Student: The target is TsaE, a tRNA threonylcarbamoyladenosine biosynthesis protein from Bacillota: MYKYISKNEKETNEFAKKISKALKKGYVISLKGEMGAGKTTFTKMIADSLNIKDNVTSPTFSLVNTYYGNIELNHLDLYRLEDESEVETIDIDNYYYPSGVTIVEWAERALNYLPRDYIEISINKLGETEREFVIEGKNNKEKELIERLK

The starting nanobody, numbered sequentially along its chain, is: QVQLQESGGGLVQPGSSLRLSCAASGFTFDDYNMHWVRQAPGKGPEWVSIIRGNNGRTNYATSVKGRFSISRDNPSKTLYLQMNSLRPEDSAVYYCARRDPPPRRNTGPFDFAYRGQGTQVTVSS

Here is the predicted structure of the unmutated complex.
């Protein structure tokens, strides 16, 4: 288990930089947390650390936006799915078996499509600006990411 | 140059069957997932079905599940849609479609890089 407690957005950004340096091609990261936990903000911070110059926004209607910086970053938001099979419309395998890295918000809306060894980062709101980031180490890719964060 | 051409549409009665075909050229057909999408007059596009390039697995929109069957013949580079138990609400222009791996752009449920000109299916008594 790996845990990081951030007191404010500056410390969250520092953690996003650590995550960005530890990413490997092929990683699929599910950001888990309640609405308002900061999933999209954290994704923007990661993208910025990857030298992505684009304005990163939630892909609410498109389901996915793809950006190119130091590596390819695919950003998915599945909040508005009515049926999990809708991910088939975007050729979900391109994003769940990516050439670069994928970050998905609300992945539980289509759990059956997630790859077996996806990485889950839980974001728990501890206060107005305080956040807890948790990686359980439940699979080999989570354990690998934890080691790379040290 | 990627080309997709649909055929097999027509005017049929409710309960009838039709088989649509899509001739593909200009790309390695076997490597790509292929889709059927339809658009009725005055409506937005509706995704119908996928068949995957890597393993041949299929999926369907709930509105057609159990009635439609997607298939492909990789040697002839042809995609098919078998439509059984047709209903008036199945009336639409049907398109076969392919996505590219993402360049940098928004990718929505109906943002296909390539589709054909379509084939009209009309189901009426």
């Amino acid at each position: 288990m790996y845990k990081y407690i951030s007191k404010n957005e500056k410390e969250t950004n520092e953690f996003a930089k650590k995550i960005s340096k530890a990413l490997k091609k092929g990683y699929v990261i599910s950001l888990k947390g309640e609405m308002g936990a900061g999933k999209t903000t954290f994704t923007k911070m990661i993208a910025d650390s990857l030298n992505i110059k684009d304005n990163v926004t939630s892909p609410t209607f498109s389901l996915v936006n793809t950006y190119y910086g130091n590596i390819e970053l695919n950003h998915l938001d599945l909040y508005r799915l009515e049926d999990e099979s809708e991910v088939e419309t975007i050729d979900i395998d391109n994003y769940y078996y990516p050439s670069g890295v994928t970050i998905v918000e609300w992945a539980e809306r289509a759990l059956n499509y997630l790859p077996r060894d996806y990485i889950e980062i839980s974001i728990n709101k501890l206060g107005e600006t305080e956040r807890e980031f948790v990686i359980e180490g439940k699979n080999n890719k989570e354990k690998e990411l934890i080691e790379r964060l040290k | 140059q990627v080309q997709l051409q649909e055929s097999g549409g027509g005017l049929v009665q409710p309960g009838s069957s039709l088989r649509l075909s899509c001739a593909a050229s200009g790309f390695t057909f076997d490597d790509y997932n292929m889709h059927w999408v339809r658009q009725a007059p005055g409506k937005g596009p509706e995704w119908v079905s996928i068949i995957r390039g890597n393993n041949g697995r299929t999926n369907y929109a709930t509105s057609v599940k159990g009635r439609f069957s997607i298939s492909r013949d990789n040697p002839s580079k042809t995609l098919y849609l078998q439509m059984n138990s047709l209903r008036p609400e199945d009336s639409a222009v049907y398109y076969c479609a392919r996505r590219d791996p993402p360049p940098r752009r928004n990718t929505g449920p109906f943002d296909f890089a390539y589709r054909g000109q379509g084939t009209q299916v009309t189901v009426s008594s």

All structures here, and all verdicts on whether binding rises, falls or holds, are computed rather than measured.

Binder His35 touches target Thr89 and hydrogen-bonds to Asp91, while binder Asn59 touches target Glu88 and hydrogen-bonds to Tyr113. If I introduce His35→Lys and Asn59→Tyr, does binding go down?

Tutor: Yes, predicted binding drops sharply. No reliable complex emerges, so I can't say which replacement is responsible.

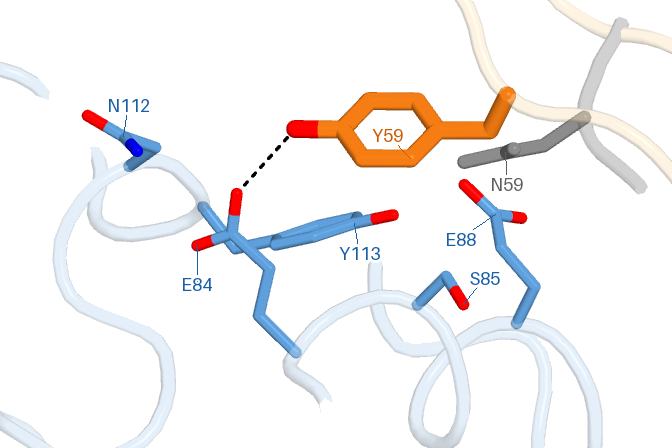
Asn59→Tyr near target Glu88 and Tyr113, with the old side chain gray, the new one orange and target residues blue. In every panel, a dashed line is a polar contact in that particular model; the text counts only contacts that most of the models share.

Student: In the binder's CDR3 loop, Arg99 hydrogen-bonds to the target's Thr89 backbone and lies against Ile90 and Asp91. Binder Pro102 touches target Tyr95, and its backbone bonds to Tyr68. In what direction, if any, would Arg99→Tyr with Pro102→Leu move binding?

Tutor: Downward, by prediction. The candidate's placement is uncertain, though disturbing two contact points at once may be the cause.

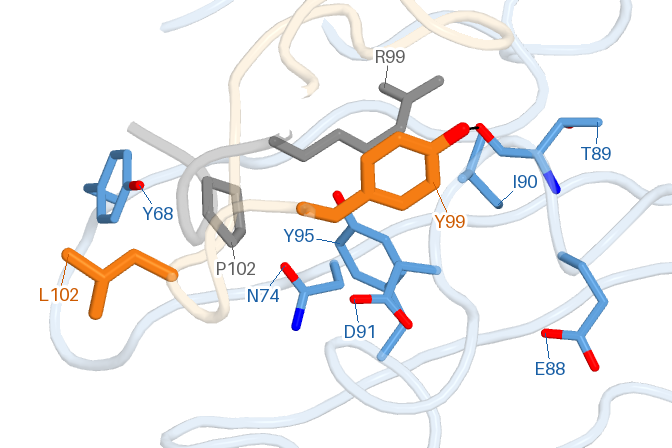
Arg99→Tyr and Pro102→Leu with target Tyr68, Thr89, Ile90, Asp91 and Tyr95.

Student: Binder Pro101 grazes target Asn94, and binder Phe110 has no steady contact. Following Pro101→His and Phe110→Tyr, how does the candidate compare with the baseline?

Tutor: It is predicted to bind better and becomes the baseline. His101 rests against target Asn94 and hydrogen-bonds to it, which proline's side chain cannot do. That may explain the gain, since Tyr110 still has no steady partner, but neither replacement is isolated. Elsewhere, binder Arg105 gains a salt bridge to target Asp54, and binder Pro102 leaves target Tyr95.

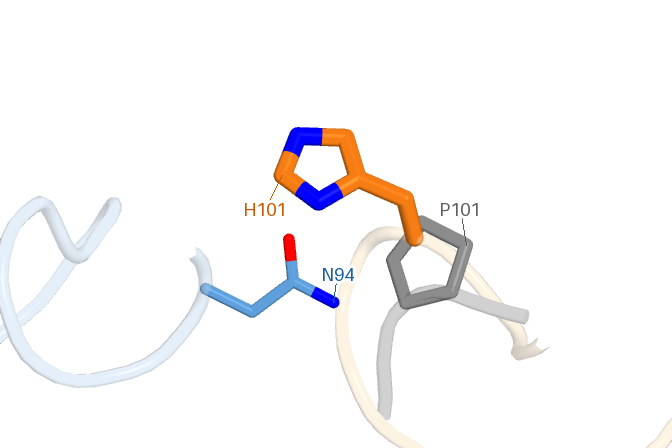
Pro101→His beside target Asn94.

Student: Binder Asp100 and Gly108 just brush target Asn94 and Ser62, respectively. Tighter or looser after Asp100→Pro and Gly108→Lys?

Tutor: Neither, really, in the prediction, so the baseline stays. Pro100 has no lasting contact, and Lys108 only skims Ser62. Binder Thr107 gains packing with target Val64, but the His101 hydrogen bond goes, as does binder Asn33's packing against target Asp91. These shifts may roughly cancel.

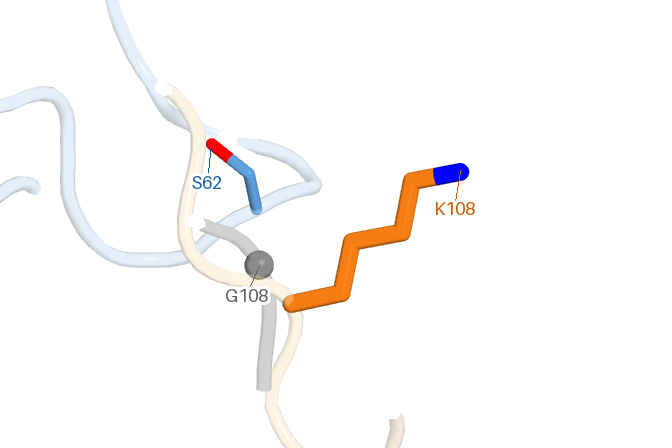
Gly108→Lys beside target Ser62.

Student: Binder Arg99 still meets target Thr89, Ile90 and Asp91, and binder Phe112 just reaches that threonine. Would you expect Arg99→Ile and Phe112→Asn to loosen the hold?

Tutor: Yes, the modelled hold loosens greatly, leaving no trustworthy arrangement. Isoleucine branches close to the backbone and may fit poorly, or losing Phe112 may unsettle the loop's base.

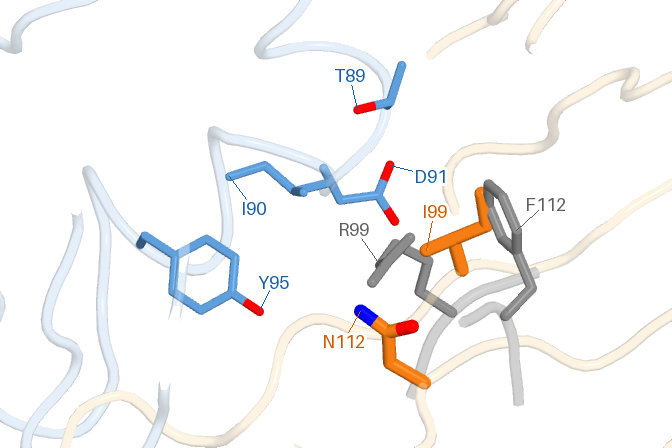
Arg99→Ile and Phe112→Asn laid onto the baseline's pose, near target Thr89, Ile90 and Asp91.

Student: In CDR1, binder Asn33 touches and hydrogen-bonds to target Asp91. In CDR2, Arg52 forms salt bridges with target Glu88 and Asp93. So if I introduce Asn33→Leu and Arg52→Ser, does binding go down?

Tutor: Yes, computed binding falls steeply. The new contacts are unresolved, but leucine's side chain cannot hydrogen-bond and serine has no charge, so this acidic patch probably loses its partners.

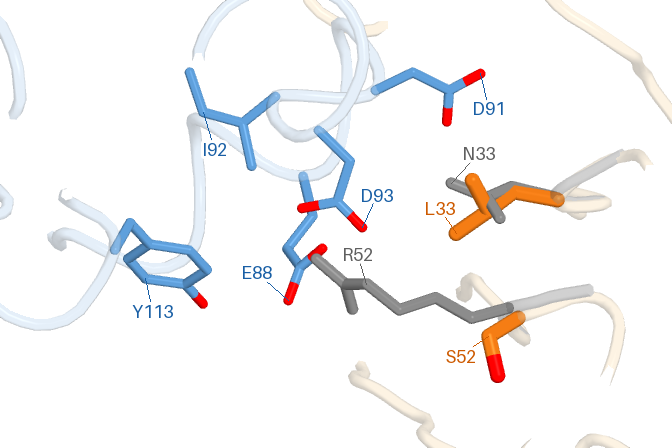
Asn33→Leu and Arg52→Ser laid onto the baseline's pose, near target Glu88, Asp91 and Asp93.

Student: Binder His35 hydrogen-bonds to target Asp91, and binder Gly108 grazes target Ser62. Which way, if any, would His35→Asn with Gly108→Ser move binding?

Tutor: Far downward, in the prediction, with no dependable docking. Position 108 accepts lysine in an earlier candidate, so I suspect the histidine replacement. Asparagine may fill that ring's space poorly.

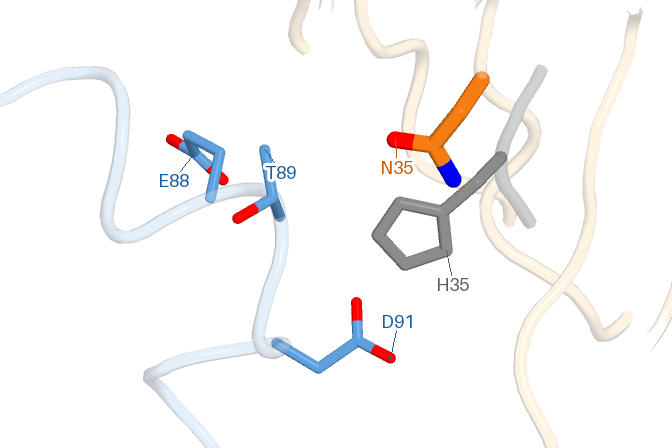
His35→Asn with target Glu88, Thr89 and Asp91.

Student: Binder Pro103 sits against target Thr66 and Tyr95, with a backbone hydrogen bond to Tyr68. Binder Arg105 pairs with target Asp54. After Pro103→Trp and Arg105→Asn, how does binding compare with the baseline?

Tutor: It is predicted to be much worse, and the binder has no clear position. Asparagine cannot keep the salt bridge, and exchanging rigid proline for bulky tryptophan may reshape the loop.

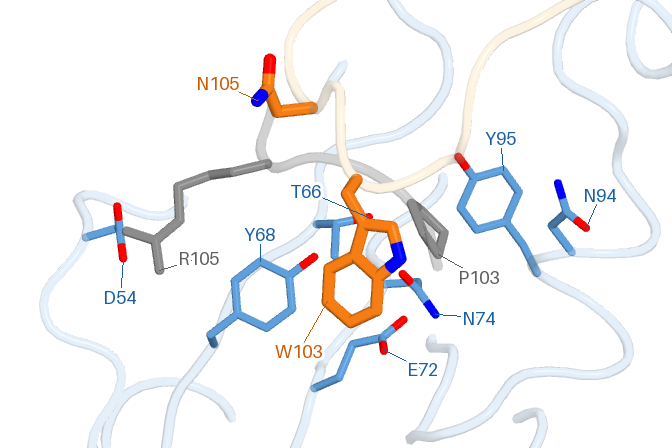
Pro103→Trp and Arg105→Asn with target Asp54, Thr66, Tyr68 and Tyr95.

Student: Next to that same proline, binder Arg104 lightly touches target Thr66. Tighter or looser after Pro103→Thr and Arg104→Thr?

Tutor: Much looser, as modelled, with no credible complex to inspect. Arg104 makes little contact, so losing proline's backbone constraint seems the likelier cause.

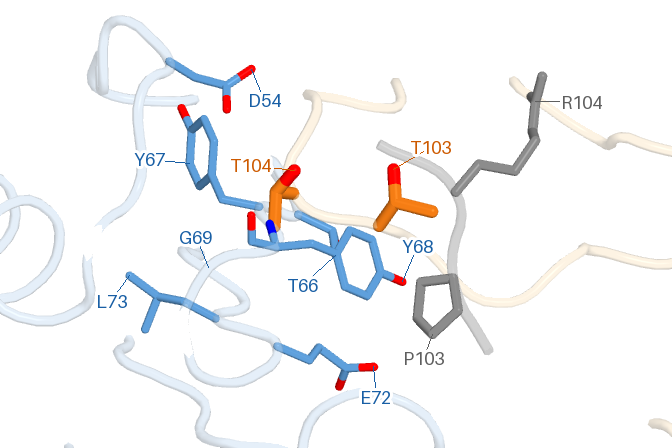
Pro103→Thr and Arg104→Thr laid onto the baseline's pose, near target Thr66, Tyr68 and Glu72.

Student: Binder Thr107 skims target Ser62, Val64 and Tyr95. Would you expect Thr107→Val, together with Pro103→Arg at the contact with target Tyr68, to loosen the hold?

Tutor: Yes, it is expected to loosen. Val107 settles against target Val64, and binder Arg99 and Arg104 gain packing with target Thr89 and Tyr68, respectively. But Arg103 loses the backbone hydrogen bond and hardly reaches target Thr66 and Tyr95, which apparently outweighs those gains.

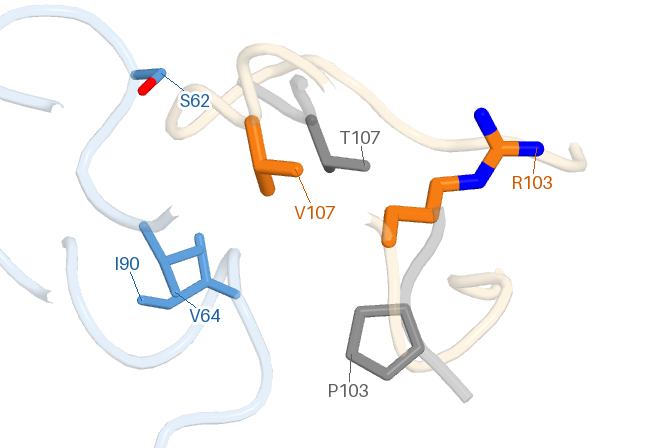
Pro103→Arg and Thr107→Val with target Ser62, Val64 and Ile90, the old binder laid onto the new pose.

Student: Binder Asn33 bonds to target Asp91, while binder Arg104 only brushes target Thr66. If I introduce Asn33→Asp and Arg104→Ala, does binding go down?

Tutor: Yes, predicted binding drops a long way. The geometry is uncertain, but aspartate would put a negative charge beside target Asp91 and Asp93, making repulsion plausible.

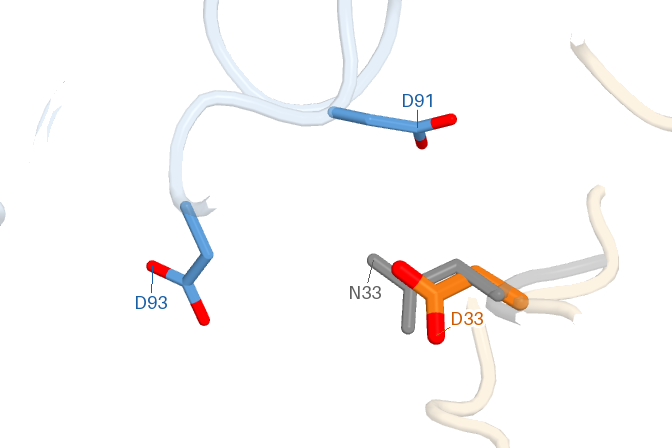
Asn33→Asp beside target Asp91 and Asp93.

Student: Binder Pro102 now grazes target Tyr68 and Glu72, while binder Pro103 holds target Thr66, Tyr68 and Tyr95. In what direction, if any, would Pro102→Glu and Pro103→Ile move binding?

Tutor: Downward, by computation. Glu102 finds no steady partner, and Ile103 keeps only Tyr95. Binder Arg52 and Arg99 gain some packing, but binder His101 loses its hydrogen bond to target Asn94. Again, the loop may sit less well without Pro103.

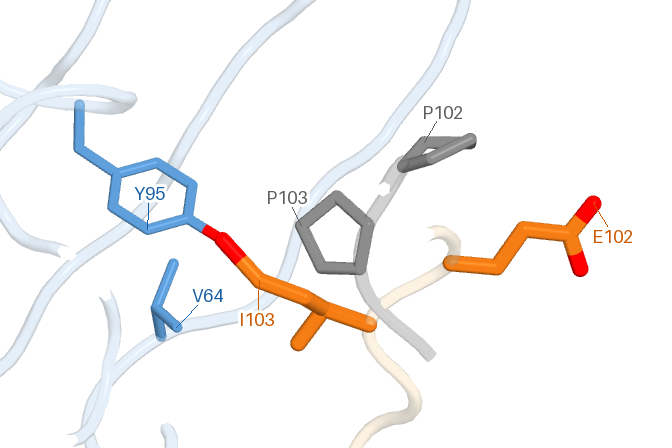
Pro102→Glu and Pro103→Ile with target Val64 and Tyr95, the old binder laid onto the new pose.

Student: Binder Arg99 contacts target Thr89 through Asp91, and binder His101 bonds to target Asn94. Following Arg99→Phe and His101→Pro, how does the candidate compare with the baseline?

Tutor: It is predicted to bind far worse, and cannot be placed with confidence. Neither new side chain can hydrogen-bond, but this pair alone can't tell us which replacement matters.

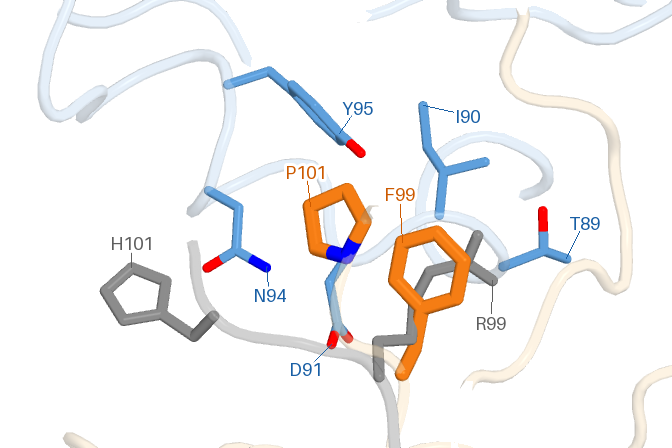
Arg99→Phe and His101→Pro laid onto the baseline's pose, near target Thr89, Ile90, Asp91 and Asn94.

Student: Suppose Arg99→Phe, at that same patch, comes with Arg104→Gln, where the binder grazes target Thr66. Tighter or looser?

Tutor: Much tighter, in the prediction, and this becomes the baseline. Phe99 lies against target Thr89, Ile90 and Asp91, while Gln104 has no steady contact. Binder Asn33 gains a hydrogen bond to target Asp93, and target Asn94 gains a bond to binder Asp100's backbone and packing with binder Pro103. Binder Asn33 and Asn59 lose their packing against target Asp91 and Glu88, respectively.

The flat ring probably suits this patch, although Gln104 may contribute. The previous candidate also has Phe99, so any benefit seems to depend on keeping His101, changing Arg104, or both.

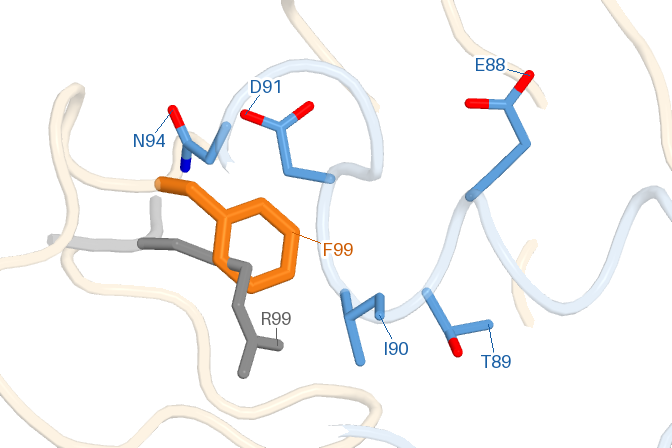
Arg99→Phe with target Thr89, Ile90 and Asp91.

Student: Binder Pro102 now just reaches target Ser99, and binder Asp111 has no stable contact. Would you expect Pro102→Gly and Asp111→Gln to loosen the hold?

Tutor: No, the predicted hold tightens, and both are carried forward. Gly102 has no lasting contact and Gln111 only brushes target Thr89, so their own contacts don't explain it. Binder Pro103 gains packing with target Tyr68, and binder Arg105 a salt bridge to target Glu72. Meanwhile, binder Asn33 and His35 lose their hydrogen bonds to target Asp91, and binder Asp100 its bond to target Asn94. Glycine may let the loop resettle, and shedding a negative charge may help near this acidic surface.

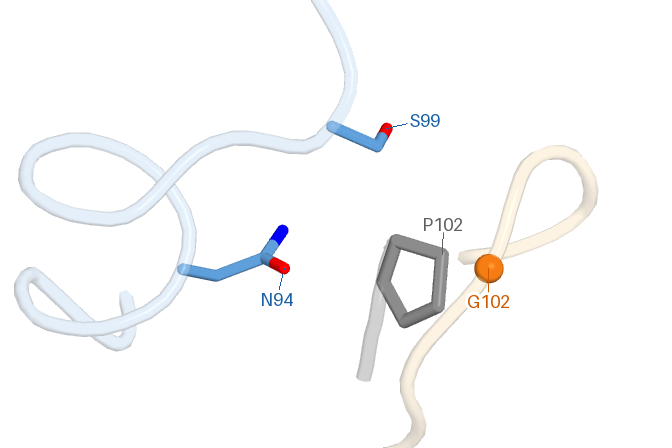
Pro102→Gly with target Asn94 and Ser99.

Student: Binder His35 now only grazes target Glu88, and binder Phe99 covers target Thr89 through Asp91. So if I introduce His35→Lys and Phe99→Lys, does binding go down?

Tutor: Yes, modelled binding drops heavily, with no reliable structure. Lysines probably replace the rings' packing poorly, even with acidic residues nearby.

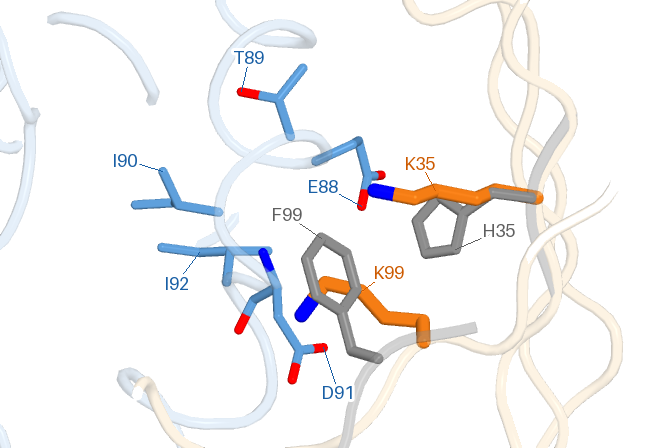
His35→Lys and Phe99→Lys laid onto the baseline's pose, near target Glu88, Thr89, Ile90 and Asp91.

Student: Which design is best overall?

Tutor: The one carrying Arg99→Phe, Pro101→His, Pro102→Gly, Arg104→Gln, Phe110→Tyr and Asp111→Gln. It is predicted to bind far better than the start, with a confidently modelled interface: QVQLQESGGGLVQPGSSLRLSCAASGFTFDDYNMHWVRQAPGKGPEWVSIIRGNNGRTNYATSVKGRFSISRDNPSKTLYLQMNSLRPEDSAVYYCARFDHGPQRNTGPYQFAYRGQGTQVTVSS

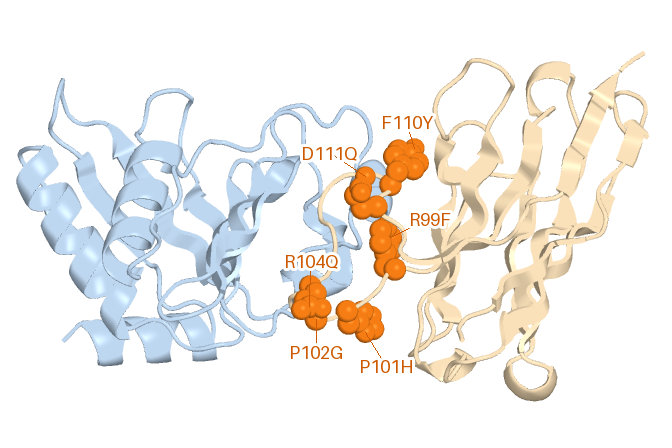
The final complex, with the target pale blue, the binder pale orange and side chains that differ from the start as orange spheres.

Student: What does this target want from a binder?

Tutor: The predictions favor polar partners for its acidic residues: positively charged Arg52 bridging target Glu88 and Asp93, and neutral Asn33 hydrogen-bonding to that same aspartate. Binder Asn59 adds a hydrogen bond to target Tyr113, and binder Arg105 a salt bridge to target Glu72.

They also favor aromatic and nonpolar packing along target Glu88 through Asp91, supplied by binder Trp47, Ile50, Phe99, Pro109 and Tyr110, the last also bonding backbone to backbone with target Thr89. In CDR3, they favor Pro103 against target Tyr68, and probably His101, although it is not among the final contacts. Binder positions 102, 104 and 111 leave room for change.

They argue against replacing binder Pro103 or His35, putting an acid at 33, stripping the polar contacts from 33 and 52 together, or adding lysines at 35 and 99 merely to match the target's charge. Because every replacement comes paired with another, these preferences for single positions remain inferences.